The target was an acyl dehydratase from Acetobacteraceae.

Target sequence: MITPLASFDDLSVGQKFEFGSIRMELDEIVDFARRWDPQPFHIDPDAAAAGPFRGIIASGLHTQAACFSHIIRSGWVAQVSMGGAEQLVRWPAPVRPGDEIAVSARIEALNPSRSKPDRGVVKVLYTGRRLTDGVVVLEILGTHILRR

Starting minibinder: GKKKKKLLKEFGKIHVERLNDMEKHPNGLKANNDNPEIRKIQQDVAGKVYIVYVKAINEIRKAKDEKEIEKIIEKAVKEIDKLLDKALKEAEKQ

A model of the two together, with the target as the first chain:
């Protein structure tokens, strides 16, 4: 389990955090996609098997939401978050039903605000890694505003 | 100031301990549990616990003294423990 952040000032560039893992299963993948990313290769087993992925894969949006929500629910930023400014997302490999994804973070940059001394800007690289083969399935470079 | 920061740190530590206890339980309320019914229970209780935790943090931010902060933490921890006990009992039925 992760220790919650108490202040922007307690962070160092290169600092790493581990959040444990989540599991992505077929029913969840299909339910998300029907609502938010209704492409046949996320929903219909026959269409997916005939397509370029040779089976159902999770929407990248789902993988992003599932990993990020796991981080949020840990309470890691609950005391310090003043909001998120952006996320640059990459999906290096597909996620399939049954995949277990380890979620981690590394602090990439720390920039205290000169105009608003009660806060700073943090760039965080979040990584989702499939446990069975070590393949990276998600990268999020997130920009957060944190209390000092 | 310094006293509020210390109490928030202690509250954060308590929150982590409760999450650890939930995962260590024989029924394993983990996001990666093999049993989908256990994952569903885990997701539900984790969300509810998080809301209690964040609401308490917001109250603490507005609090004027450490006695008020301590009362807020005590109330939040009792509510979290109630949610976890209920979720663990539901998991035992699986």
């Amino acid at each position: 389990m992760i220790t919650p952040l108490a202040s922007f000032d307690d962070l160092s560039v290169g600092q790493k955090f581990e959040f444990g893992s989540i599991r992505m299963e077929l029913d969840e993948i299909v339910d998300f996609a029907r609502r938010w990313d209704p492409q046949p290769f996320h929903i219909d087993p026959d269409a997916a098997a005939a397509g370029p992925f040779r089976g159902i894969i999770a929407s990248g949006l789902h993988t992003q939401a599932a990993c990020f929500s796991h981080i949020i629910r840990s309470g890691w930023v609950a005391q310090v978050s003043m909001g998120g400014a952006e996320q640059l997302v990459r999906w290096p490999a597909p996620v399939r039903p049954g995949d277990e994804i380890a979620v981690s973070a590394r602090i990439e940059a720390l920039n205290p605000s000169r105009s608003k001394p009660d806060r700073g800007v943090v760039k965080v690289l979040y990584t989702g890694r499939r446990l069975t083969d070590g393949v990276v399935v998600l990268e999020i470079l997130g920009t957060h505003i944190l209390r000092r | 100031g310094k006293k509020k920061k210390k109490l928030l740190k202690e509250f954060g530590k308590i929150h982590v301990e409760r999450l650890n206890d939930m995962e260590k339980h024989p029924n394993g309320l983990k996001a990666n549990n093999d049993n989908p019914e256990i994952r569903k229970i885990q997701q539900d209780v984790a969300g509810k616990v998080y809301i209690v935790y964040v609401k308490a943090i917001n109250e603490i931010r507005k609090a004027k003294d450490e006695k008020e902060i301590e009362k807020i933490i005590e109330k939040a921890v009792k509510e979290i423990d109630k949610l976890l006990d209920k979720a663990l009992k539901e998991a035992e039925k699986q």

All structures and effects on binding were predicted by computation, not measured.

Step 1 combined G to M at position 12 with Y to F at position 50, and was predicted to destabilize the complex severely. In helix 1, G12 had only grazed target P4 and Q79, while Y50 in helix 2 had rested against target I72, R73, G75 and A78. The variant could not be placed reliably, so crowding by methionine and loss of the tyrosine hydroxyl both remained possible causes. The starting sequence stayed the working design.

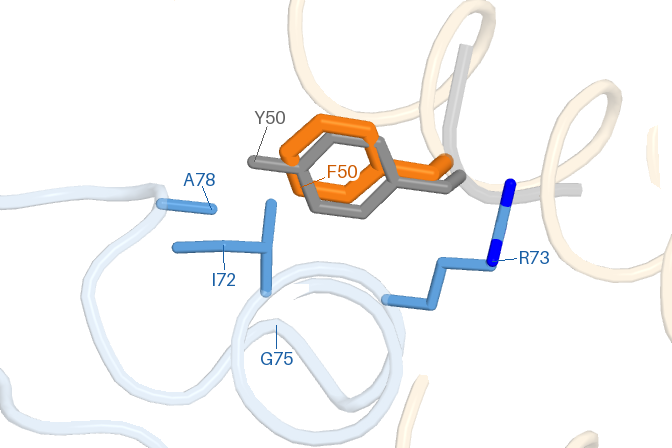
Y to F at position 50, with the old side chain in gray, the new one in orange and target I72, R73, G75 and A78 in blue. Each close-up shows one of several predicted models, with close polar atoms joined by dashes; the discussion ignores those that don't recur across predictions.

Step 2 was H to S at position 15, which our model estimated diminished binding. This helix 1 histidine had lightly touched target R73, S74 and G75, and with serine the binding pose became uncertain. Serine may have been too small to cover that patch as a ring could. The mutation was dropped.

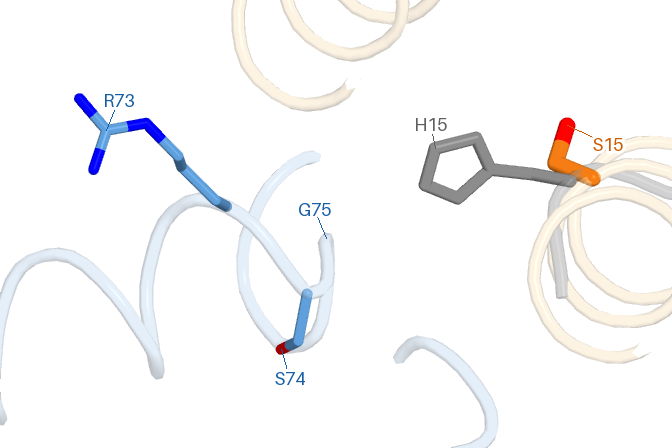
H to S at position 15, beside target R73, S74 and G75.

In step 3, the variant with V to D at position 16 was predicted to perform on par with the working design. Valine, in helix 1, had packed against target M1 and P4. Aspartate still touched M1 and hydrogen-bonded to the target backbone at M1 and I2, while binder Y50 lost contact with target G75. The polar gains apparently just offset the lost packing, and valine stayed.

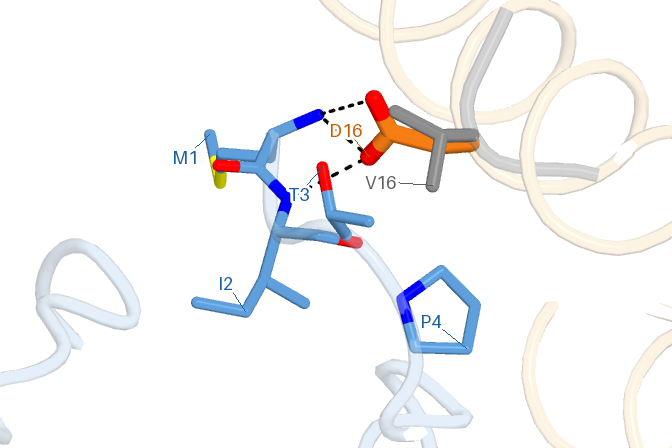
V to D at position 16, with target M1, I2, T3 and P4.

Step 4, N to Q at position 33, stabilized the modelled complex. This loop residue had skimmed target R23, and glutamine did little more, brushing R23 and E25. Elsewhere, binder R39 gained a salt bridge to target D27 and binder Q43 a hydrogen bond to target E28, while binder A31 let go of target I22 and R23, and binder N32 of target S21. The benefit therefore seemed indirect, perhaps from a shift toward contacts made by helix 2. The mutation entered the working design.

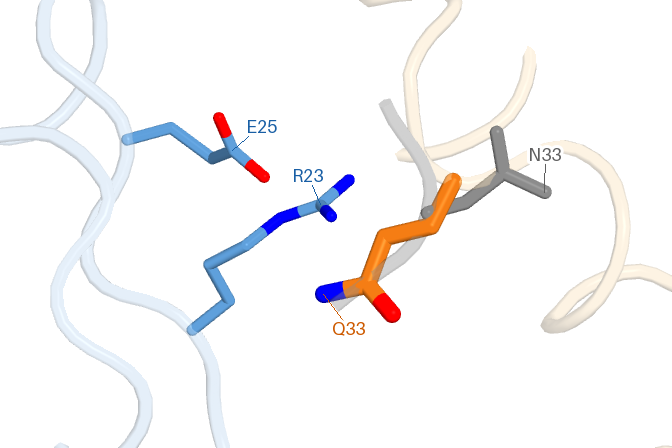
N to Q at position 33 near target R23 and E25, with the old binder overlaid on the new pose.

Step 5 paired D to K at position 34 with R to F at position 61, and our model estimated that they boosted binding. In the loop, D34 had formed a salt bridge with target R23 but sat near the similarly charged E25; lysine simply leaned on R23. In helix 2, R61 had hydrogen-bonded to the backbone of target Q79 while pressing against another arginine, target R147. Phenylalanine gave up that bond but kept the packing, without the charge. The loop contacts lost in step 4 also returned. Relief of repulsion at either site could have helped, and both mutations were carried forward.

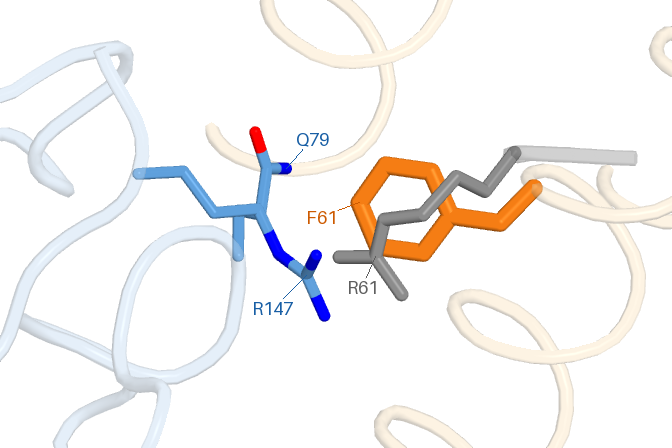
R to F at position 61, with target Q79 and R147.

In step 6, the variant with R to N at position 39 was predicted to perform far worse than the working design. This helix 2 arginine had lain along target R23 and E25 and paired with E28. No dependable pose emerged for asparagine, which probably lacked the reach and charge to engage that acidic patch. Arginine was retained.

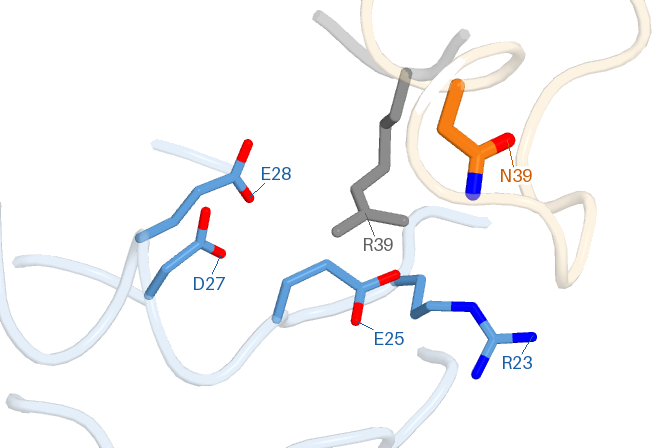
R to N at position 39, with target R23, E25, D27 and E28.

Step 7 brought H to Y at position 15 and Q to K at position 43, and the computed outcome was a more stable complex. Where histidine had made only glancing contact, tyrosine lay against target G75 and hydrogen-bonded to the backbone of target R73. In helix 2, Q43 had scarcely reached target E28 and R73, whereas lysine formed a salt bridge with E28 and, through its own backbone, a hydrogen bond to R73. The longer aromatic side chain and the complementary charge were both plausible contributors, and both joined the working design.

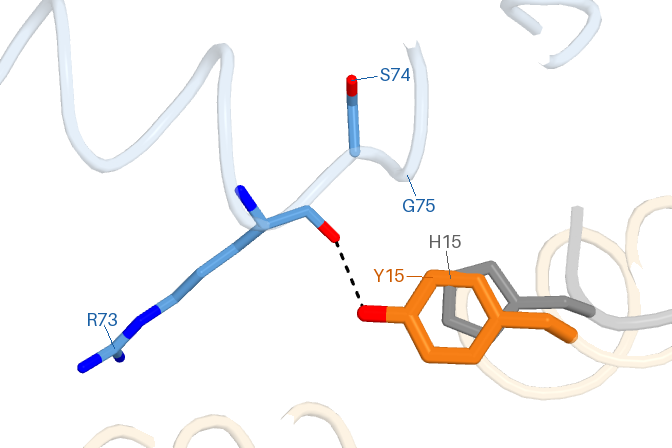
H to Y at position 15, beside target R73, S74 and G75.

Step 8 was Y to M at position 50, which by our model's estimate weakened binding. Tyrosine had spanned target I72, R73 and A78, but methionine reached only R73. Binder L19 also lost its packing against target S74, and binder N32 its packing against target I22. A slim, flexible chain seemed a poor substitute for the broad tyrosine, and it was not adopted.

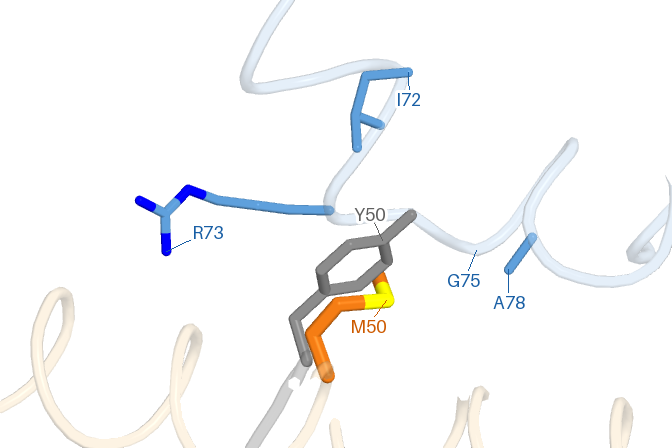
Y to M at position 50, with target I72, R73, G75 and A78.

In step 9, the variant with K to Y at position 43 and Y to M at position 50 fared far worse in the prediction than the working design. Both new side chains packed only against target R73, and the salt bridge from position 43 to target E28 disappeared. Since methionine alone had cost less, the mutation at 43 appeared to add damage, probably by removing that charge pair. Neither was kept.

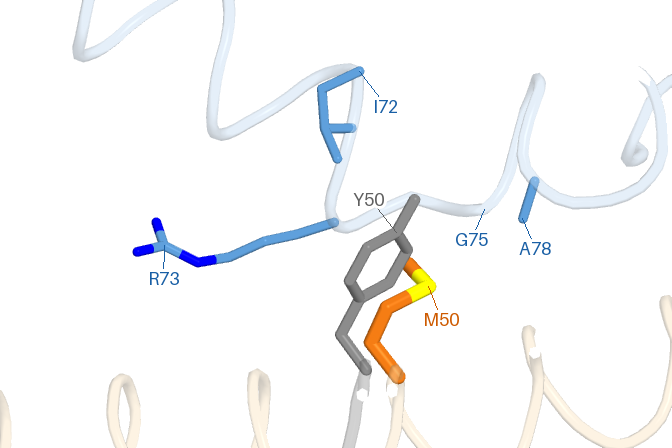
Y to M at position 50 in the double mutant, with target I72, R73, G75 and A78.

Step 10, Y to I at position 15 with G to E at position 47, greatly destabilized the modelled complex. Isoleucine, with neither ring nor hydroxyl, made no lasting contact where tyrosine had held target R73 and G75. In helix 2, glutamate turned glycine's faint contact with target R73 into a salt bridge, but binder V16 and L19 came away from target P4 and S74. The new charge pair seemingly could not make up for a loosened helix 1, and both mutations were discarded.

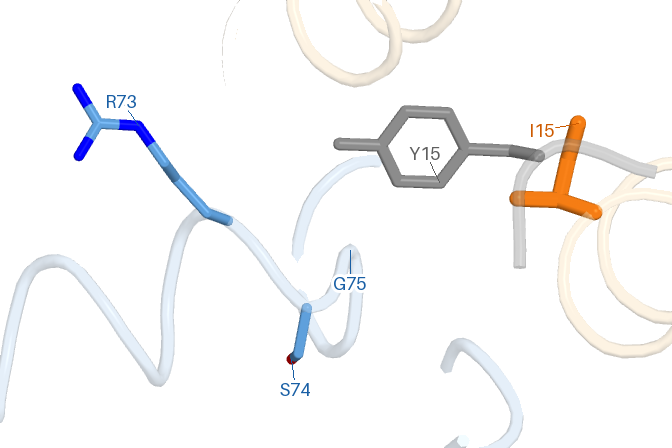
Y to I at position 15, beside target R73, S74 and G75.

Step 11 joined N to W at position 32 with R to H at position 39, and our model estimated that binding fell. In the loop, N32 had touched target I22 and hydrogen-bonded with target R23, while the bulky tryptophan found no stable partner. Binder R39 had formed salt bridges with target D27 and E28; the shorter, mostly neutral histidine managed only a hydrogen bond to E28. Either loss could have mattered, and the working design was unchanged.

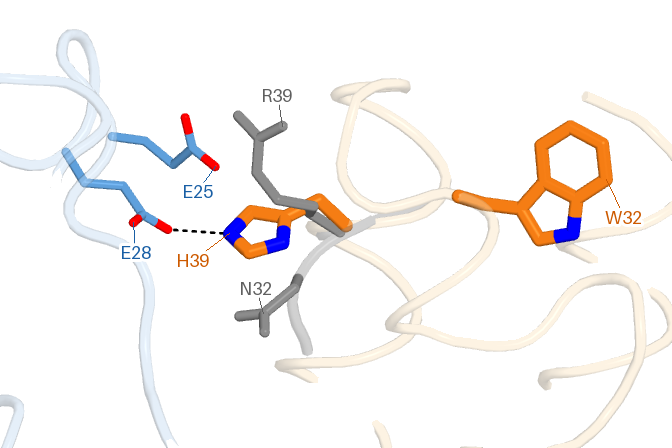
N to W at position 32 and R to H at position 39, with target E25 and E28 and the old binder overlaid on the new pose.

In step 12, the variant with Q to D at position 33 and A to R at position 46 was predicted to outperform the working design. Aspartate lost glutamine's faint contacts with target R23 and E25. In helix 2, alanine had grazed target R73, and arginine merely brushed H70, R73 and S74. Binder R39 gained a salt bridge with target E25 but drew near the positive R23, and binder L19 and N32 lost contacts. These changes did not clearly explain the gain. Both mutations were carried forward.

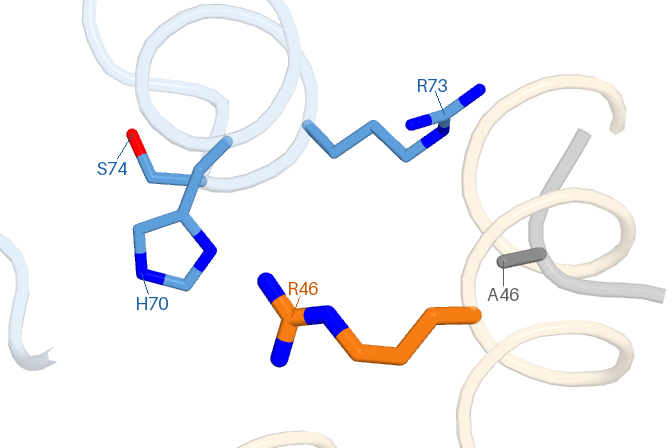
A to R at position 46, with target H70, R73 and S74.

Step 13 combined Y to L at position 50 with I to E at position 57, and the computed outcome was a much less stable complex. Y50 had covered target I72 and R73, and I57, further along helix 2, had nestled against target A78 and Q79. The variant had no trustworthy pose, but losing the tyrosine and putting a charge at a packing site were both likely liabilities. The pair was set aside.

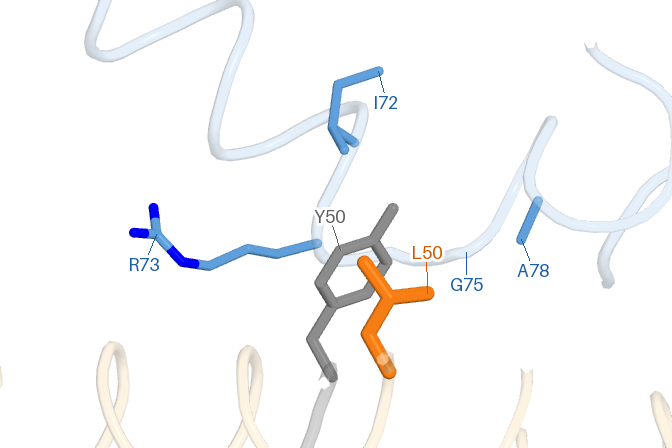
Y to L at position 50, with target I72, R73, G75 and A78.

Step 14 made K to S at position 9 and K to R at position 43, which our model estimated sharply diminished binding. In helix 1, K9 had rested on target A6, and the short serine held no steady contact. Arginine preserved lysine's salt bridge to target E28, while binder R39 switched its own from target E25 to D27. Such modest changes did not account for so large a drop. Both lysines stayed.

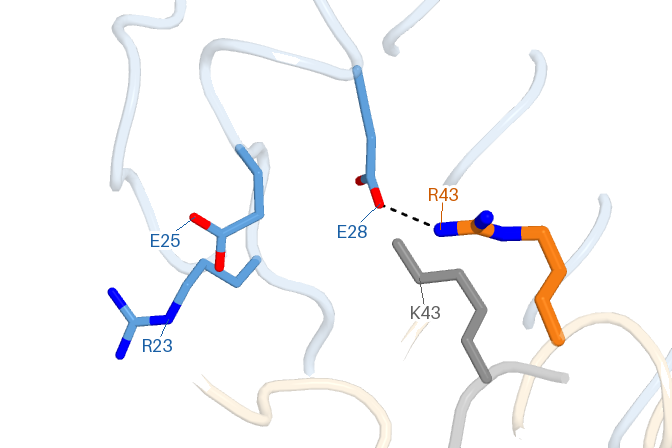
K to R at position 43, with target R23, E25 and E28.

In step 15, the variant with K to L at position 9 and L to Y at position 19 was predicted to do worse than the working design. Leucine gave up lysine's packing against target A6 and only skimmed Q79. Further along helix 1, tyrosine traded light contact with target R73 and S74 for equally light contact with H70. Losing the A6 contact was a possible cause, as in step 14, though it was never tested alone. Neither mutation was kept.

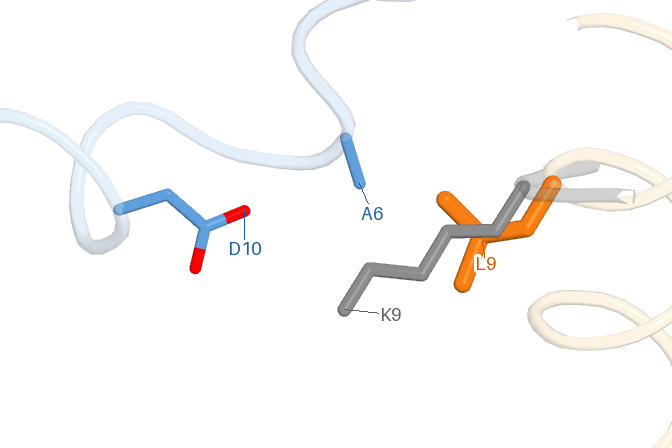
K to L at position 9, with target A6 and D10.

The best design was the working design from step 12, predicted to bind far better than the start and with a confidently modelled interface. It carried Y15, D33, K34, K43, R46 and F61.

Final sequence: GKKKKKLLKEFGKIYVERLNDMEKHPNGLKANDKNPEIRKIQKDVRGKVYIVYVKAINEIFKAKDEKEIEKIIEKAVKEIDKLLDKALKEAEKQ

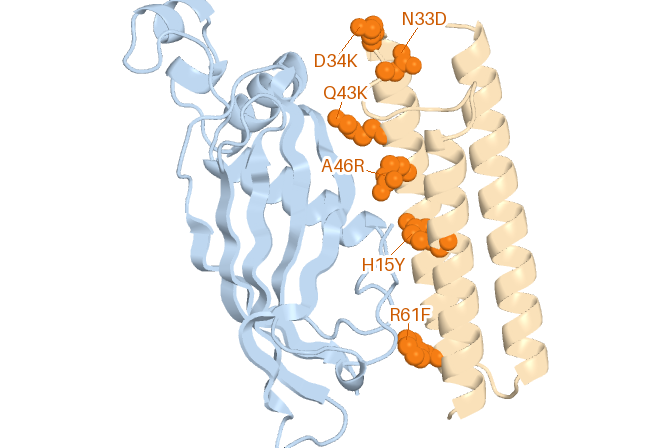
The final complex, with the target in pale blue, the binder in pale orange and side chains that differ from the start as orange spheres.

Overall, the predictions favored aromatic and nonpolar side chains over the target's I72 to Q79 stretch: tyrosines at binder positions 15 and 50, supported by L8, Y53 and I57. They also favored long, positive side chains facing target E25, D27 and E28, specifically arginine at 39 and lysine at 43. Binder K9 and V16 covered target A6 and P4, and an uncharged ring at 61 appeared to suit target R147, although the evidence for 9 and 61 came only from paired mutations. The predictions disfavored small or branched residues at 15, every tested replacement of Y50 or R39, and the paired mutations that removed K9 or K43 or put an acid at 47 or 57.